# Side-chain swaps in an antibody Fv modelled against a YciI-like protein

The target is a YciI-like protein from Pseudomonadota, possibly one domain of a longer chain. The site is a helical surface mixing charged, polar and hydrophobic side chains.

Target sequence: MKNIFVVILRYIVPIETIDEYRSAHLNFLDHLYTKGVFITSGTQNPRSGGIMLAKAENRSALKTILAEDPFNVHNLAEYQIIEFTPTRYSEKFKAILDETQ

Starting Fv: VH: EVQLQESGPSLVKPSQTLSLTCSVTGDSIRSRDWSWIRKFPGNKLEYMGYIFADGTTYYHPSLKSRISITRDTSKNQYYLQLNSVTTEDTATYYCARLSFDYWGQGTSVTVSS VL: DIVLTQSPATLSVTPGDSVSLSCRASQSVGLALHWYQQKSHESPRLLIKYASELESGIPSRFSGSGSGTDFTLSINSVETEDFGMYFCQQDFGPHPTFGGGTKLEIK

Predicted starting complex, target first:
């Protein structure tokens, strides 16, 4: 049974600077979606950061991956990683939990 | 399969507005992020700007005062408007998905009197 | 802007030769460097993403290497269909930029 990671980004620069790097960040996310790392992601409302739901081998592996995020590399956001074990889920979500990459 | 196709005039006079349409099939423009790119004579490629899935835009700083990118999600189309064109805007214009993995075939635009 | 300098501007080769194309960035782009092929009258086609990752459907004779500022696209045993323009592109900085291209042409 694989654990799920919640990644919470908090912007530490003005929104205008975030917008300058937004395309690079989104390309990074798309890359990791194709590798099966990210399950879903979105901008917080109100717009103060982002949230990503990820599968990774462990916390250290995920930190290594996140180190390459343009928002991280350019010091635009701070990252909080919360790991949990899914013990309850919808039937549609079970397929995502059983998936390996 | 995702397909993009540019359409619009091939000739525009200086000081006029260039207006192009990108028609997308095989993907919903609401769920993805989209861009305009141009290739100048001499093979120089320049991104122009993006329209994101949430409808917001980001423009290259050099174009910010004259560019507008909009969309019509019901037609699955997005648009480029470039105001006050000069002969230096002569280029082949491409629409592309943000990651540049799918491109339109390109449309050649000449700015000339 | 991050400037990408491609060299050589033109490579003339015989089919079967192996070649390397260079892309050098004016500042580090980490691994965020991508390679495209553009043949005459066609749109660009993505070959390599993130320096070394071959895009689906691209022949294995194409490979990429490098990080930071120096990147290489290699074609092992060039085929006639490989002739055309090759561009590098970065999306590390606030806006993507493209290299000036390398023309691969038949000798």

All structures and binding changes here are computed, not measured. Binder residues carry H: (heavy chain) or L: (light chain) and are numbered sequentially along each chain; target residues have no prefix. Each step modifies the template, the best design so far.

## CDR-H2 at the edge of the site

Step 1 combines H:Thr56Tyr and L:Leu31Thr. H:Thr56 hydrogen-bonds to Arg22, while L:Leu31 has no steady contact. When these swaps are introduced, predicted binding improves, and both enter the template. The tyrosine gives up the hydrogen bond and rests against Arg47, while L:Thr31 stays free. An aromatic face suits arginine's flat guanidinium group, which may explain the gain, though neither swap is tested alone.

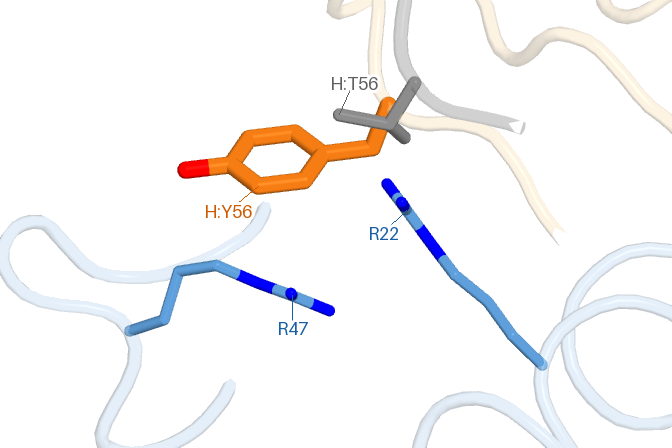
H:Thr56Tyr beside Arg22 and Arg47, with the old side chain gray, the new one orange and target residues blue. Only one of the repeated predictions is pictured each time, with dashes for its possible hydrogen bonds; the text counts only contacts that most of the models share.

Step 2 makes H:Tyr56Trp, at the Arg47 contact, and L:Pro96Leu, where proline grazes Ser23. If these swaps were made, binding would probably be compromised. Both new residues keep the old contacts, so the extra bulk finds no new partner, but the loss itself is unexplained.

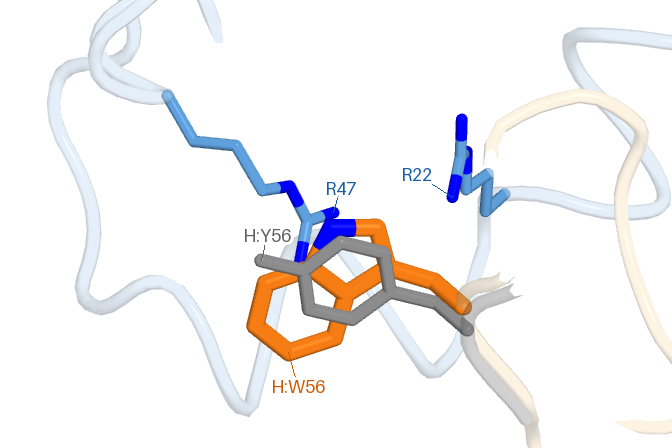
H:Tyr56Trp with Arg22 and Arg47.

## Around Asn27 and His31

Step 3 pairs L:Asp91Ser with L:Phe92Leu. The aspartate hydrogen-bonds to Asn27; the phenylalanine covers Val73 and His74 and bonds to His74 through its backbone. With these swaps, the binder is predicted to bind more avidly, and both are carried forward. Serine still touches Asn27, now joined by H:Leu98. Leucine keeps the backbone bond and settles against Pro70 and Val73. Aliphatic packing on that patch may help, as may removing a partly buried charge.

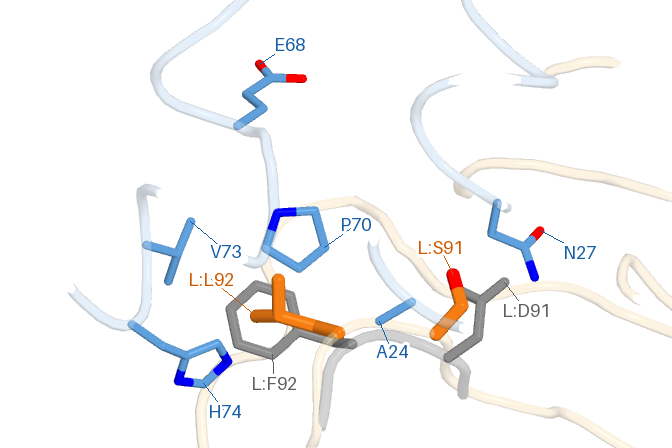
L:Phe92Leu and L:Asp91Ser with Ala24, Asn27, Glu68, Pro70, Val73 and His74.

Step 4 introduces H:Tyr50Met and L:Tyr50Lys. The heavy-chain tyrosine lies against Ser23; the light-chain one leans on His31 and hydrogen-bonds to the backbone of Asn27 and Phe28. The resulting complex is likely looser than with the template. Methionine retains Ser23, and lysine keeps His31 while forming a salt bridge with Glu68. The backbone bonds and the H:Leu98 contact with Asn27 disappear, and an ion pair may be poor compensation.

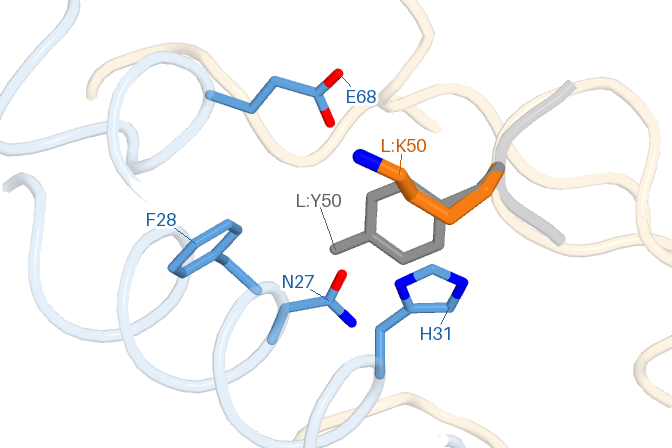
L:Tyr50Lys with Asn27, Phe28, His31 and Glu68.

Step 5 trims two serines through H:Ser99Gly and L:Ser91Ala. The first skims Asn27 and Asp30, and the second sits against Asn27. When both are introduced, modelled binding weakens. Glycine gains a backbone hydrogen bond to Asn27, but alanine only brushes that residue. Looser packing or a more flexible CDR-H3 could be responsible.

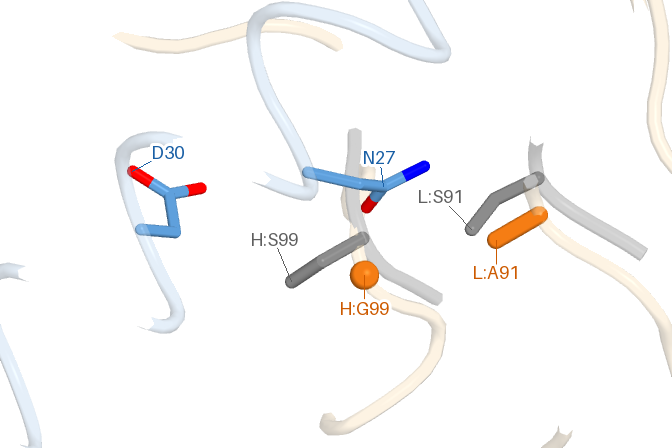
L:Ser91Ala and H:Ser99Gly with Asn27 and Asp30.

## The surface from Glu20 to Leu26

Step 6 combines H:Asp33Tyr, H:Phe52Asn and L:Gly93Asn. H:Phe52 lies across Arg22 and Leu26, H:Asp33 just reaches Leu26, and L:Gly93 grazes Tyr21 and Ala24. These swaps would probably compromise binding severely. H:Tyr33 takes over Arg22 and Leu26, but H:Asn52 has no steady contact and L:Asn93 merely skims Ala24. H:Asp54 loses its salt bridge to Arg22, and H:Tyr50 leaves Ser23. Relocating the ring seems to unsettle its neighbours.

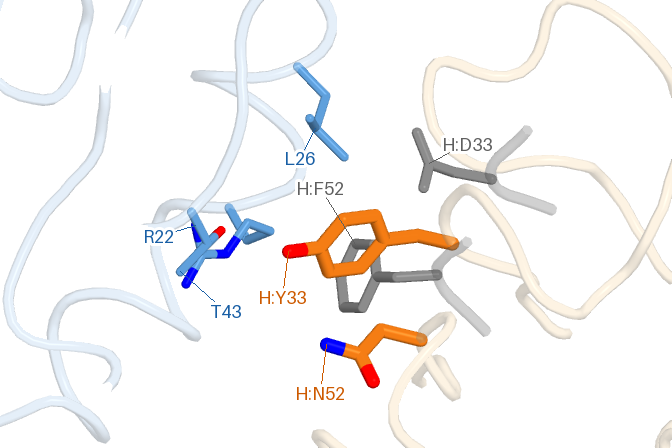
H:Asp33Tyr and H:Phe52Asn with Arg22, Leu26 and Thr43.

Step 7 makes L:Ser91Thr, next to Asn27, and L:Pro94Ile, where proline meets Glu20 and Tyr21. With this pair, the binder is expected to bind less avidly. Both contacts persist, and L:Thr31 even gains a hydrogen bond to Glu68. The contacts do not explain the result; losing proline's restraint on the loop is one possibility.

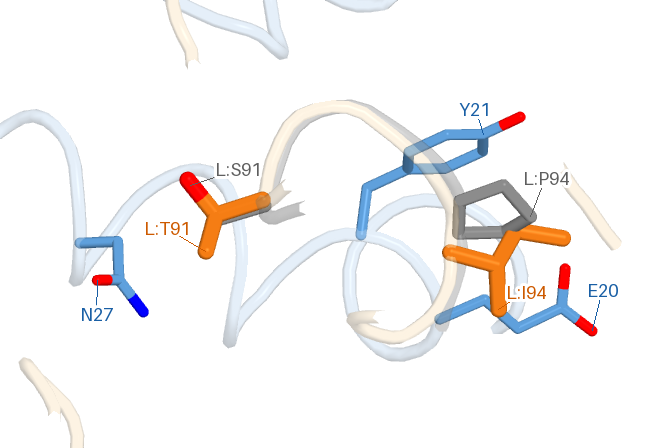
L:Pro94Ile and L:Ser91Thr with Glu20, Tyr21 and Asn27.

Step 8 applies H:Phe52His, at Arg22 and Leu26, and L:Pro94Gln, at Glu20 and Tyr21. The modelled complex is likely looser than the template's. Both positions keep their partners and glutamine adds a hydrogen bond to Glu20, but H:Tyr58 loses Glu20 and H:Leu98 loses Asn27. Histidine may cover Leu26 less well than a nonpolar ring, and the proline is again absent.

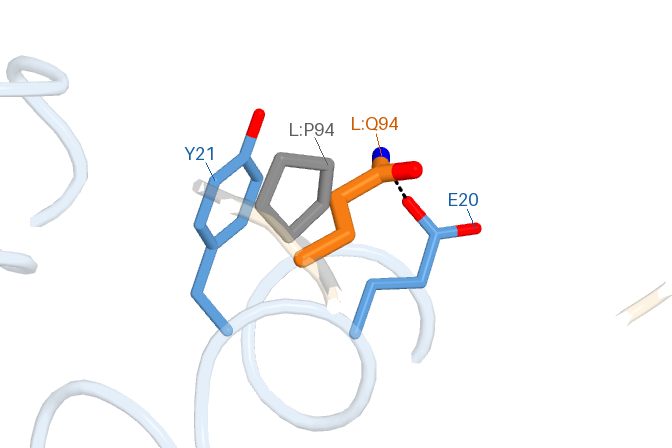
L:Pro94Gln with Glu20 and Tyr21.

Step 9 pairs H:Tyr50Arg, at Ser23, with H:Asp54Tyr, at the salt bridge to Arg22. When these are introduced, predicted binding weakens sharply. Arginine hydrogen-bonds to Ser23, but H:Tyr54 hardly reaches Arg22 and H:Leu98 leaves Asn27. Removing the counter-charge to Arg22 while adding a positive charge nearby is plausibly costly.

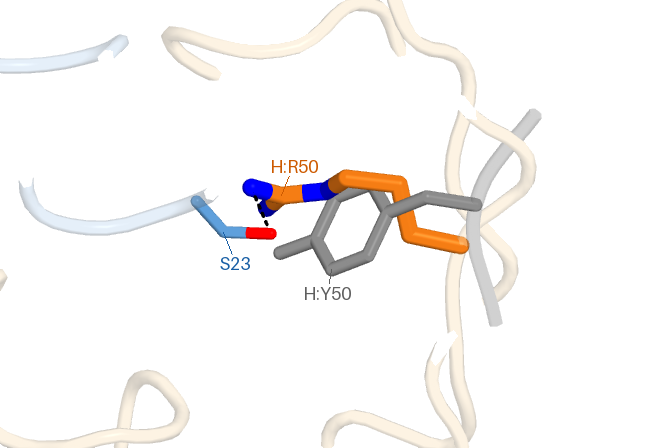
H:Tyr50Arg with Ser23.

Step 10 makes H:Asp33Met, on the fringe of Leu26, and H:Phe52Glu, at the ring covering Arg22 and Leu26. If both were made, binding would probably be greatly compromised. Methionine rests on Leu26 and glutamate pairs with Arg22, but H:Asp54 loses its bridge and H:Leu98 loses Leu26 and Asn27. One salt bridge apparently just replaces another, at the expense of aromatic packing.

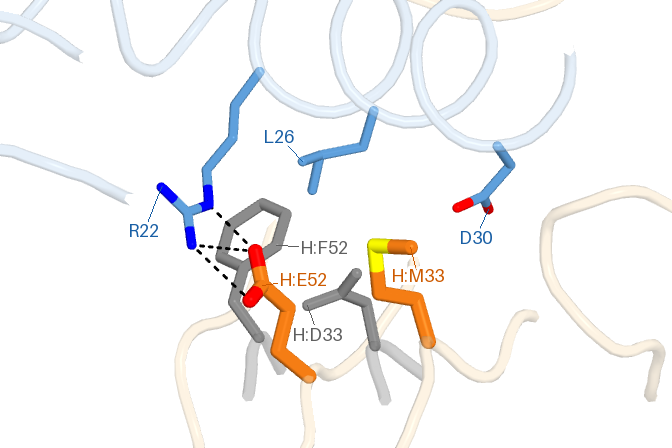
H:Phe52Glu and H:Asp33Met with Arg22, Leu26 and Asp30.

## Both chains along the helix face

Step 11 combines L:Tyr50Arg with L:Ser91Ala. The tyrosine holds His31 and the backbone of Asn27 and Phe28, while the serine adjoins Asn27. With these swaps, the binder is predicted to bind less avidly. Alanine keeps Asn27. Arginine, like lysine earlier, retains His31 and reaches Glu68 but forfeits the backbone bonds, again suggesting an unfavorable trade.

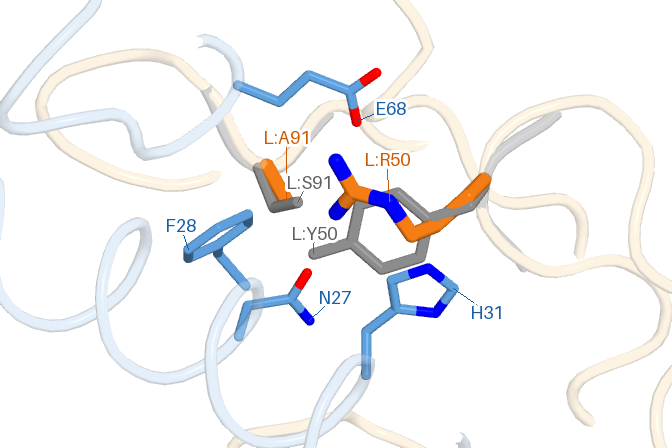
L:Tyr50Arg and L:Ser91Ala with Asn27, Phe28, His31 and Glu68.

Step 12 applies H:Tyr50His, at Ser23, and L:Tyr50Ile, at His31 and the neighbouring backbone. The complex is likely far looser than with the template. Ser23 and His31 remain in contact, but the backbone bonds vanish, L:Glu53 loses its hydrogen bond to His31, and H:Leu98 leaves Asn27. Isoleucine offers no polar replacement, which may deepen the loss.

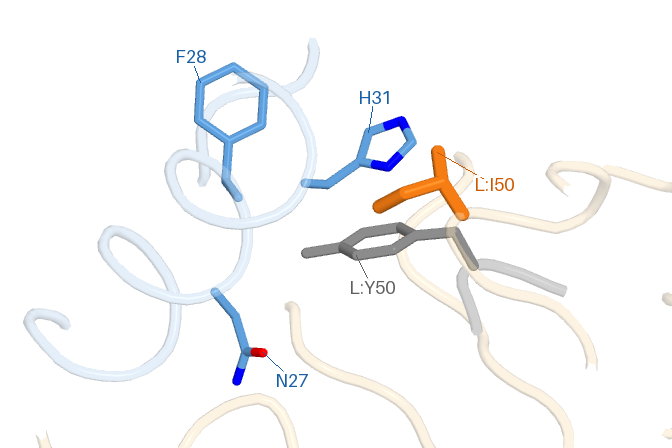
L:Tyr50Ile with Asn27, Phe28 and His31.

Step 13 pairs H:Tyr50Arg, at Ser23, with H:Phe52Tyr, at Arg22 and Leu26. When both are introduced, computed binding weakens. The packing partners remain, and new hydrogen bonds reach the target backbone, from arginine to Glu20 and from tyrosine to Asp19 and Ser23. H:Leu98 again loses Asn27. The setback is milder than in step 9, perhaps because H:Asp54 survives.

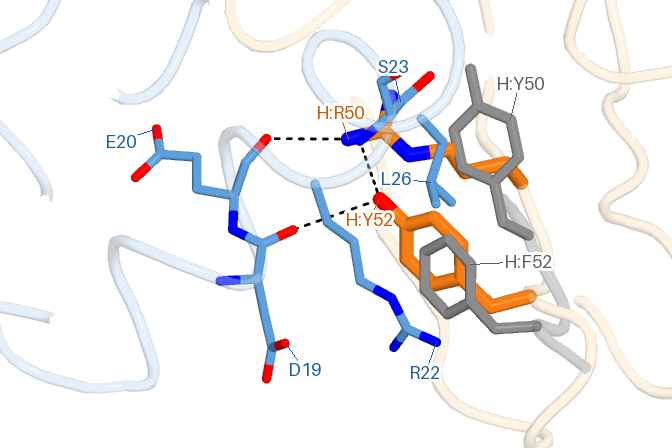
H:Phe52Tyr and H:Tyr50Arg with Asp19, Glu20, Arg22, Ser23 and Leu26.

Step 14 makes L:Ser91His, beside Asn27, and L:Leu92Phe, on Pro70 and Val73. These swaps would probably leave binding about the same, so the template stands. Histidine hydrogen-bonds to Ser23 and touches Ala24 and Asn27, while phenylalanine adds packing against His74. The cost of burying more polar groups may offset the added contacts.

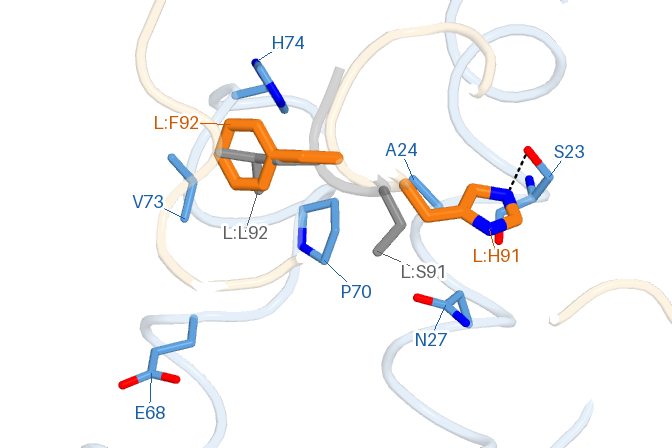
L:Leu92Phe and L:Ser91His with Ser23, Ala24, Asn27, Glu68, Pro70, Val73 and His74.

Step 15 combines H:Asp33Glu, H:Tyr58Asn and L:Glu53Asp. H:Asp33 grazes Leu26, H:Tyr58 covers Asp19 and Glu20, and L:Glu53 engages His31 and forms a salt bridge with Lys35. With these swaps, the binder is predicted to bind more avidly, and all three are kept. H:Glu33 now rests on Leu26, H:Asn58 largely withdraws, and L:Asp53 keeps its partners. H:Tyr56 lies against Asp19 and Arg22, and H:Arg32 forms a salt bridge with Asp30, though L:Pro94 leaves Glu20. The new packing and ion pair may account for the gain, which cannot be assigned to one swap.

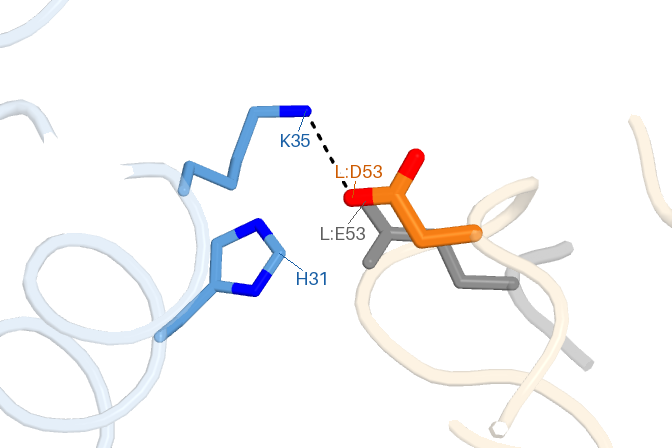
L:Glu53Asp with His31 and Lys35.

## The assembled interface

The best design carries the swaps of steps 1, 3 and 15. Its interface is modelled with confidence, and it is predicted to bind far better than the starting Fv.

Final Fv: VH: EVQLQESGPSLVKPSQTLSLTCSVTGDSIRSREWSWIRKFPGNKLEYMGYIFADGYTNYHPSLKSRISITRDTSKNQYYLQLNSVTTEDTATYYCARLSFDYWGQGTSVTVSS VL: DIVLTQSPATLSVTPGDSVSLSCRASQSVGTALHWYQQKSHESPRLLIKYASDLESGIPSRFSGSGSGTDFTLSINSVETEDFGMYFCQQSLGPHPTFGGGTKLEIK

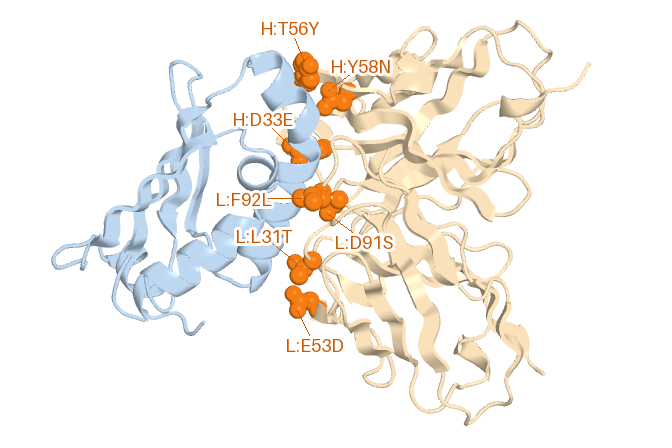
The whole final complex, with the target pale blue, the binder pale orange and side chains that differ from the start as orange spheres.

Because swaps come in groups, preferences at single positions are inferences. Around Arg22, Ser23 and Leu26, the predictions favor aromatic cover from H:Tyr50, H:Phe52 and H:Tyr56, with H:Asp54 as counter-charge and H:Leu98 extending to Asn27. Further along the helix, they favor L:Tyr50 bonding to the backbone, a short acid at L:53 facing His31 and Lys35, and H:Arg32 opposite Asp30. In CDR-L3, they favor serine at L:91 and leucine at L:92 against Pro70 and Val73, with histidine and phenylalanine a comparable pair, and proline at L:94 against Tyr21.

The predictions disfavor losing the H:Asp54 salt bridge, replacing H:Phe52 or either Tyr50, and trading established packing or backbone bonds for a new ion pair.